Substitutions in a minibinder against a Deinococcus polyketide cyclase

The target is a polyketide cyclase from Deinococcus.

Target sequence: MWTYEHQAITTATPDALYRLWTNVTTWPEWNTDLQRADLRGAFTTGSHIDMLSAQGTLTLRLTDVQEHHAFTDEVELDGLHVRTTHRLDALPDGRTRITYRMEITGEHADTRGAEIGPAITGDFPDTVAALIRHAER

Starting binder sequence: GEEERRRELIHEFKKLAKRAAKVLFFAKAGVKMGGTTPELLQEQLNAAEDFIRQMKEVLKELQ

This is the structural model for those sequences.
């Protein structure tokens, strides 16, 4: 298994951040790796998100949605299972902690995940920072 | 100043390199799995070339 986690703290509320997450068509505004993103149905477990990037078209499946707190998406890539969890935790001082965590499992995931994982997650710090800037407006 | 600009350029170079590596990984996966097309492969290669072209421009500014 290969894993990566990035955390950041913001004055933005969980509600403001979650609203940006559920507004899937606007993801390219703060996730510049994406050219387009479209949600099929509601932002709930079982729904799919179609993404377009330099890699082509990729469809994520929402496997867990905790309204105003978290969502998890999953995709299969060349025998690898890629699970990404996005989480918001309210802090005692009124700030919010954002966590983006990726877990790669499947065929030879400890070596193959180490090969591609950094490339997939390399934008997480910049993406989270941009999400924060949009939420703090 | 000059040192801050240099750090920004290095960050951009690394970001572009990661994007190039990502698109090539997906192109290789598509060929292995048999779910790709020549048109998609060409688009992915064009994107990788553009990332590399941008990396060369960043390199010029670092010199």

All structures and outcomes described here are computed predictions, and none has been measured in an experiment.

K18, in the binder's first helix, rests against the target's G122. What does K18R do?

The substitution is predicted to be very helpful, and this mutant becomes the working design. R18 lies against target A119 and G122, hydrogen-bonds to the G122 backbone and forms a salt bridge with target D123. Since the charge is unchanged, the gain probably comes from arginine's longer reach and its ability to donate hydrogen bonds in several directions.

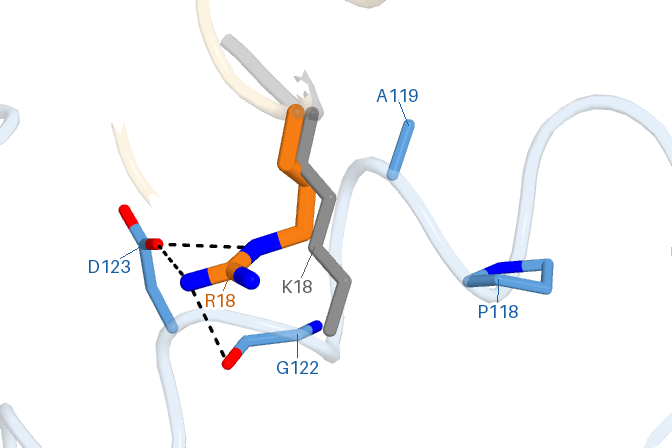
K18R near target P118, A119, G122 and D123, with the old side chain in gray, the new one in orange and target residues in blue. Only one of the repeated predictions is pictured each time, with dashes for its possible hydrogen bonds; the discussion ignores those that don't recur across predictions.

In the same helix, K15 grazes target D123 and D126, while A29 sits against target D78. How does K15E/A29F fare?

This pair is predicted to be very harmful and is not kept. The mutant cannot be placed reliably on the target, so its contacts are unknown. A glutamate could be repelled by the aspartates, or the ring could be too bulky, and this mutant cannot separate the two.

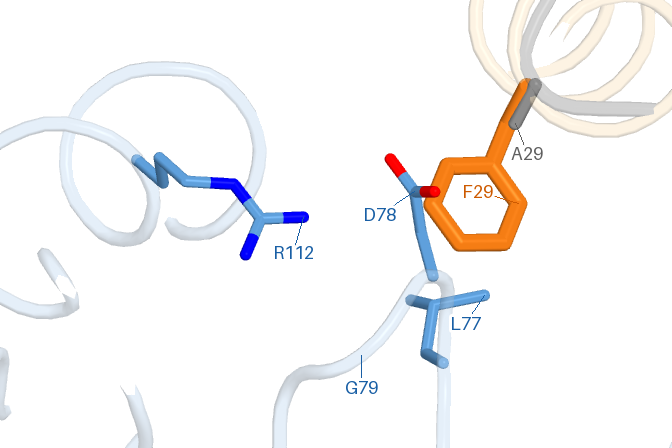
A29F, overlaid on the earlier design's pose, with target L77, D78, G79 and R112.

Along the first helix, R19 hydrogen-bonds to target T32 and pairs with target D33 and D123. V23 touches target A54, F25 meets target I116, and F26 lies against target Q55 and L77. What follows from R19E/V23N/F25V/F26Y?

The prediction is that the set is very harmful, and the working design stays as it is. No dependable bound arrangement emerges. Reversing a charge beside aspartates is a plausible cause, though shrinking nonpolar side chains or making them more polar may also contribute.

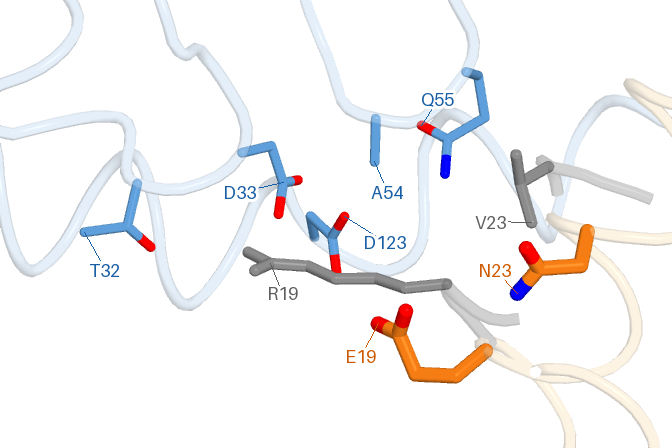
R19E and V23N with target T32, D33, A54, Q55 and D123.

F51, in the binder's second helix, touches target A54. What is the effect of F51L?

Leucine here is predicted to be harmful, so F51 stays. L51 makes no lasting contact with the target. Although still hydrophobic, it seems too short to reach the target loop that carries A54.

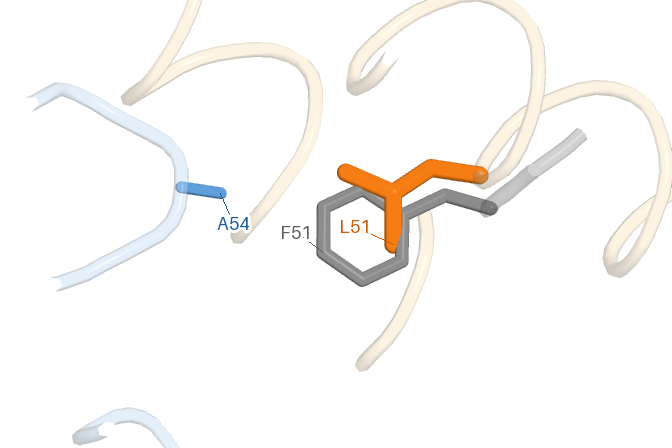
F51L beside target A54.

Binder K15 has only glancing contact with target D123 and D126. What happens with K15E alone?

By itself it is predicted to be very harmful, and it is dropped. E15 puts a negative charge near target D126, and binder R18 shifts its salt bridge from target D123 to D33. Repulsion from this acidic patch is the likely cause, since charges interact without close packing. K15E could therefore account for the K15E/A29F result without any contribution from the ring.

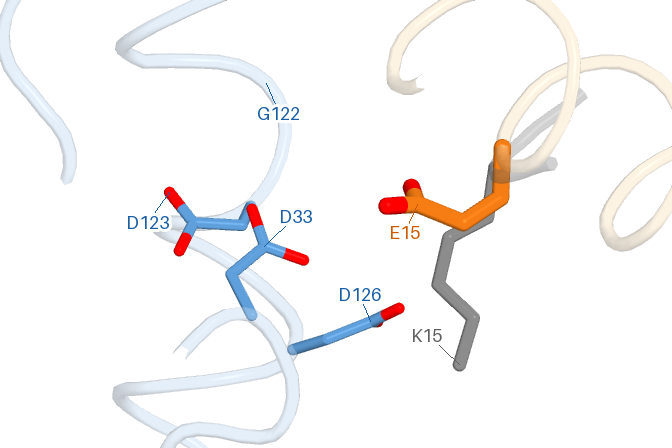
K15E with target D33, G122, D123 and D126.

In the first helix, F25 touches target I116 and A29 touches target D78. G35 in the binder's connecting loop and E43 in its second helix have no stable partners on the target. How does F25A/A29H/G35S/E43Y compare with the working design?

Together these are predicted to be helpful, and all four are carried forward. H29 and S35 both hydrogen-bond to target D78. Y43 hydrogen-bonds to the backbone of target S53 and lies over target A54 and G56. A25 only brushes the target, but binder H29 and F26 now cover target I116. The added contacts plausibly outweigh the loss of the F25 ring, though no single substitution can be given the credit.

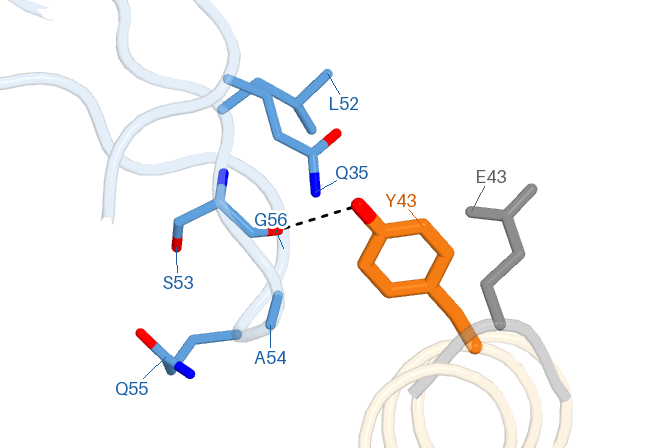
E43Y with target Q35, L52, S53, A54, Q55 and G56.

A47, in the binder's second helix, sits against target A54. What comes of A47V?

Valine is predicted to be very harmful and is rejected. The complex can no longer be modelled with confidence. Valine branches close to the backbone, and its extra bulk may prevent the helix from settling against the target loop.

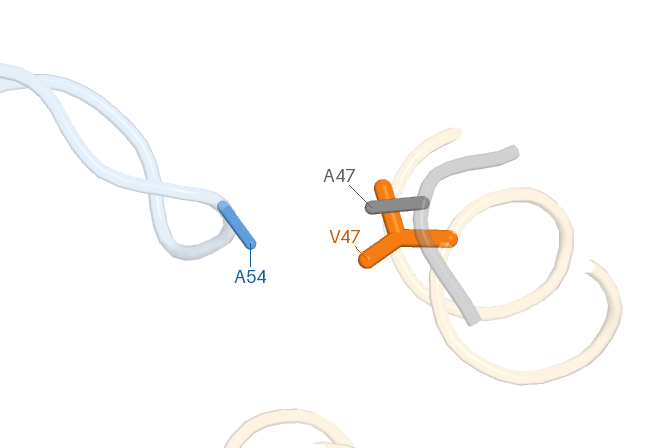
A47V beside target A54.

One turn away, binder Q44 leans on target Q55 and hydrogen-bonds to its backbone. How does Q44T turn out?

It is predicted to be harmful, and the working design retains Q44. T44 still touches target Q55 but lacks the backbone hydrogen bond. Threonine is polar too, but its hydroxyl probably cannot reach as far as the glutamine amide.

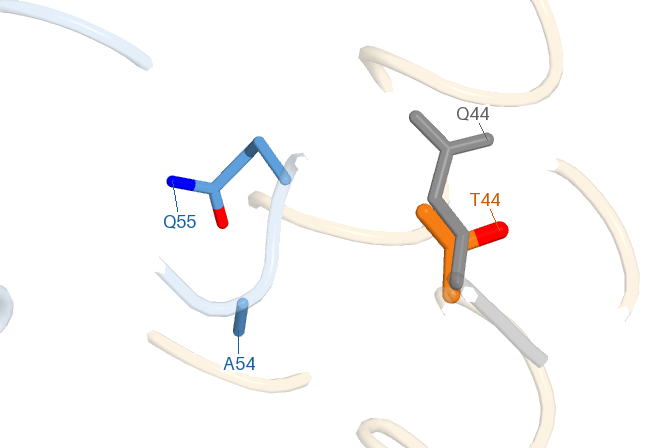
Q44T with target A54 and Q55.

Also in the second helix, L40 skims target Q55 and G56, while Y43 bonds to the backbone of target S53 and covers A54 and G56. What does L40Y/Y43L do?

The exchange is predicted to be very harmful and is set aside. Y40 gains a hydrogen bond to the backbone of target Q55, but L43 has no persistent contact, and binder Q44 and H29 lose their hydrogen bonds to target Q55 and D78, respectively. The value of a tyrosine appears to depend on its position, and Y40 may also compete with Q44 for the same stretch of backbone.

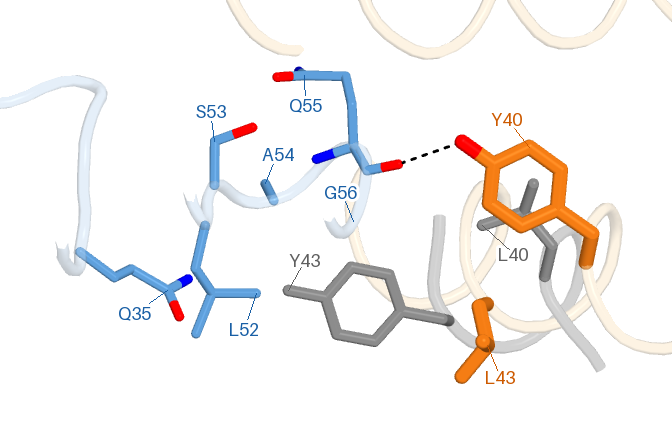
Y43L and L40Y with target Q35, L52, S53, A54, Q55 and G56.

In the first helix, R19 now engages target T32 and D33, and K22 forms salt bridges with target D33 and D123. H29 contacts target D78 and I116, and K32 pairs with target E115. What is the result of R19D/K22L/H29Y/K32Y?

This combination is predicted to be very harmful, and none of it is adopted. There is no trustworthy bound structure to inspect. Removing three positive charges and adding a negative one probably suits the acidic surface poorly, although the share of each substitution is unknown.

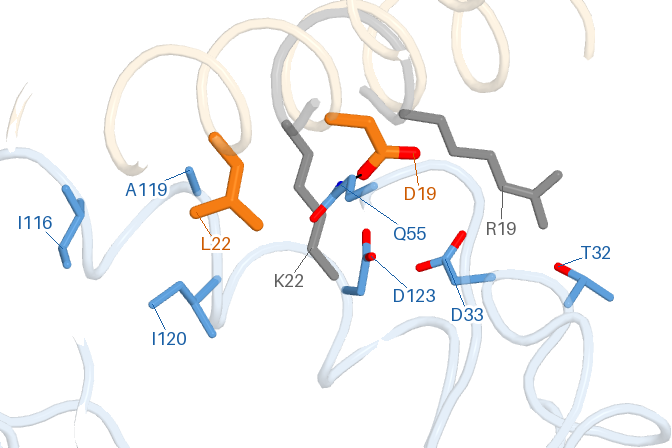
K22L and R19D with target T32, D33, Q55, I116, A119, I120 and D123.

Binder A47 still rests against target A54. What about A47G?

Glycine is predicted to be helpful and joins the working design. G47 has no sustained contact with the target, so contacts alone do not explain the gain. Taken with A47V, the order of glycine, then alanine, then valine suggests that space is tight here. Making room for the target loop may be worth more than the helix stability that glycine usually costs.

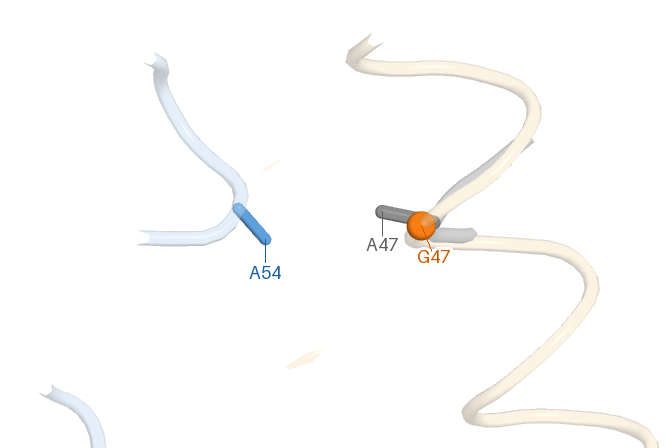
A47G beside target A54.

In the first helix, F26 lies against target Q55, I116 and I120, and M33 meets target D78 and R112. Where does F26V/M33I leave the design?

The pair is predicted to be harmful, so F26 and M33 remain. V26 reaches only target Q55, I33 reaches only target D78, and binder H29 loses its hydrogen bond to D78. Both branched replacements have less reach, and losing hydrophobic contact with the target's isoleucines is a likely part of the cost.

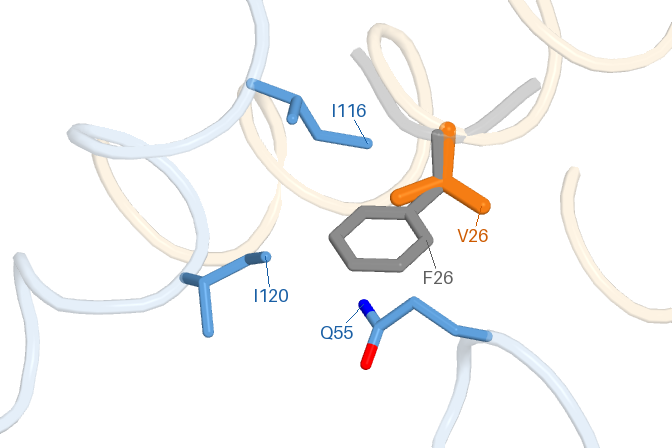
F26V with target Q55, I116 and I120.

Binder R19 hydrogen-bonds to target T32 and forms a salt bridge with target D33. Further along the helix, H29 hydrogen-bonds to target D78 and touches target I116. How does R19K/H29F fare?

This mutant is predicted to be helpful and becomes the working design. K19 gives up the salt bridge but bonds to the backbone of target T32, while binder R18 now pairs with target D33. F29 nestles among target D78, L80, R112, E115 and I116, and binder F26 adds contact with target L77 and A119. Broader packing may more than repay the lost histidine hydrogen bond, but the lysine could contribute as well.

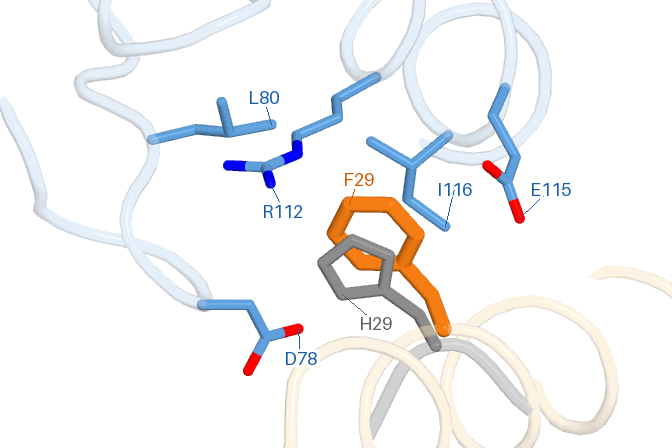
H29F with target D78, L80, R112, E115 and I116.

Q63, the binder's last residue, has no regular contact with the target. What does Q63L do?

It is predicted to be harmless, leaving the design about level, and is not taken up. L63 finds no partner either, which fits a position away from the interface. Binder Y43 loses a hydrogen bond to target Q35 in this model, at no evident cost.

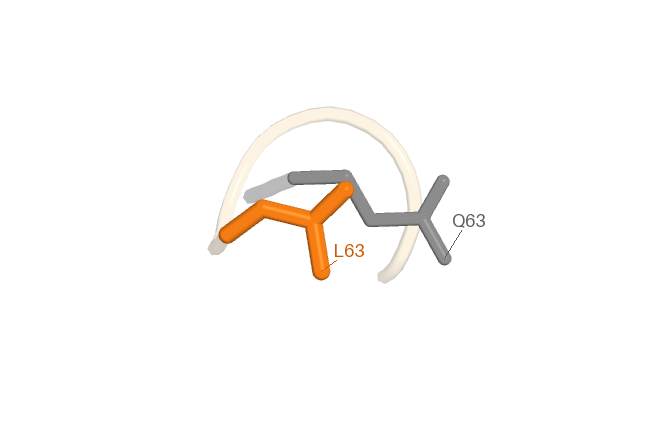
Q63L, with no target residue near enough to be drawn.

V23, in the binder's first helix, touches target A54. What happens with V23F?

The larger side chain is predicted to be very harmful, and V23 stays. F23 still touches target A54, while binder R18 and K19 rearrange their polar contacts. These shifts do not clearly explain so large a loss. One possibility is that the ring crowds the same target loop that seems to leave little room at binder position 47.

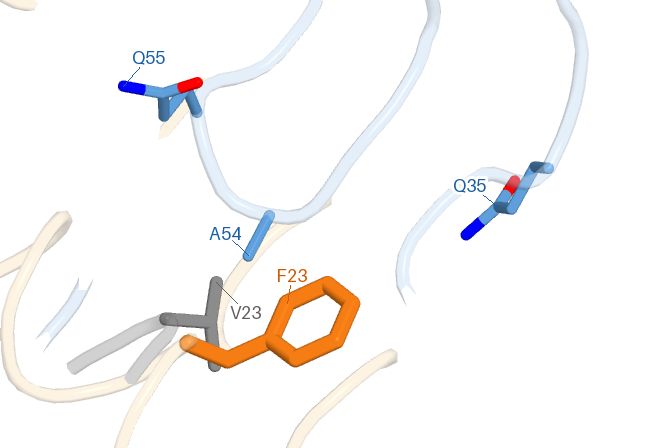
V23F with target Q35, A54 and Q55.

Binder K15 now just brushes target T32, while F29 sits among target D78, L80, R112, E115 and I116. What is the effect of K15G/F29N?

The two together are predicted to be harmless, with no clear gain, so the working design is unchanged. G15 makes no lasting contact, and N29 trades the ring's packing for a hydrogen bond to target D78. Position 29 may thus accept either kind of interaction, unless the substitutions offset each other. The result also suggests that the cost of K15E lies more in adding an acid than in losing the lysine.

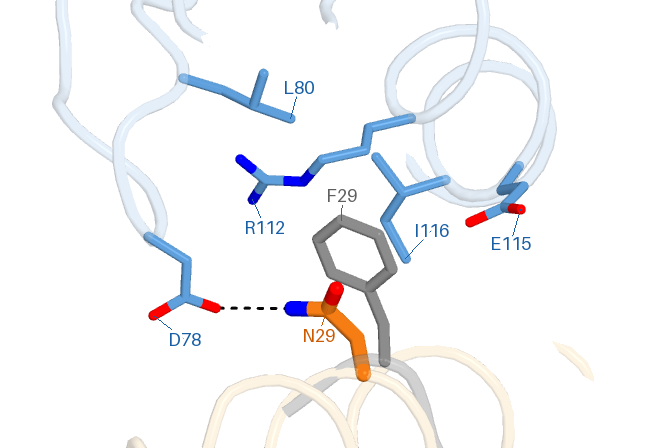
F29N with target D78, L80, R112, E115 and I116.

In the first helix, H11 no longer has a consistent partner, whereas K32 lies against target E115 and forms a salt bridge with it. How does H11F/K32E turn out?

The prediction is that this pair is harmless, changing little overall, and it is not carried forward. F11 makes no stable contact. E32 sits near the like charge of target E115, but binder K28 takes over the salt bridge, which may cushion the reversal.

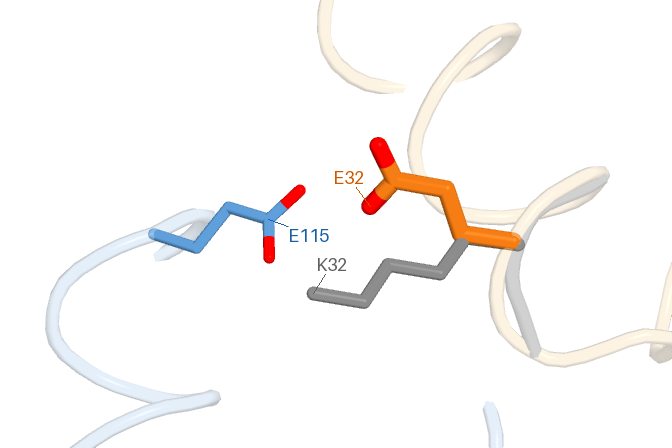
K32E beside target E115.

S35, in the binder's connecting loop, touches target D78 and hydrogen-bonds to it. What does S35D do?

Aspartate is predicted to be harmless but no better, so S35 stays. D35 still touches target D78 and hydrogen-bonds to its backbone, despite their matching charges. That contact, or the flexibility of the loops, may offset the repulsion.

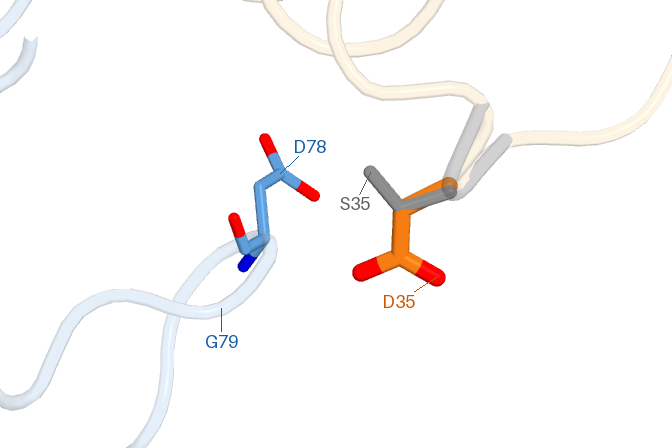
S35D with target D78 and G79.

The best design overall is the working design reached with R19K/H29F. Relative to the start it carries K18R/R19K/F25A/A29F/G35S/E43Y/A47G, and it is predicted to be far better, with a confidently modelled interface.

Final binder sequence: GEEERRRELIHEFKKLARKAAKVLAFAKFGVKMGSTTPELLQYQLNGAEDFIRQMKEVLKELQ

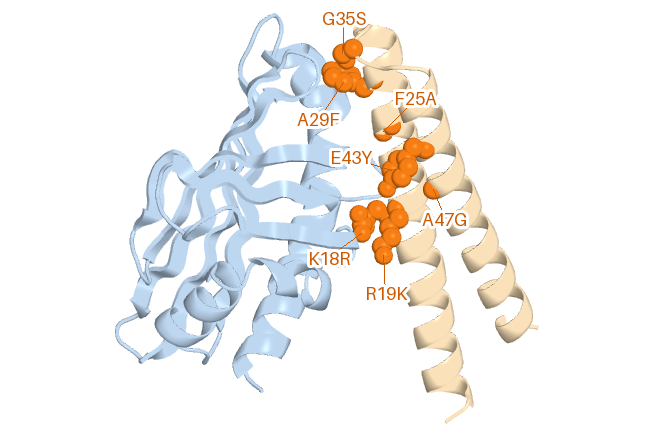
The whole final complex, with the target in pale blue, the binder in pale orange and the side chains that differ from the start as orange spheres.

The predictions favor a binder whose first helix presents positive side chains at positions 18, 19 and 22 to the target's T32, D33 and D123, with arginine preferred over lysine at 18. Further along, they favor a large hydrophobic ring at 26 to span target Q55, L77, I116, A119 and I120. Near target D78, binder position 29 appears able to use either aromatic packing or a hydrogen bond, supported by M33 and a small polar residue at 35. Several of these preferences rest on substitutions made together.

Around the target loop from S53 to G56, the predictions favor small side chains at binder positions 23 and 47, valine and glycine respectively. Longer ones surround them: Y43 and Q44 hydrogen-bond to the target backbone, and F51 reaches target A54.

The predictions weigh against acidic residues at binder position 15 and probably 19, extra bulk at 23 or 47, and shorter side chains at 44, 51 and probably 26 and 43. Binder positions 11 and 63 appear tolerant, and 32 and 35 can accept even a negative charge.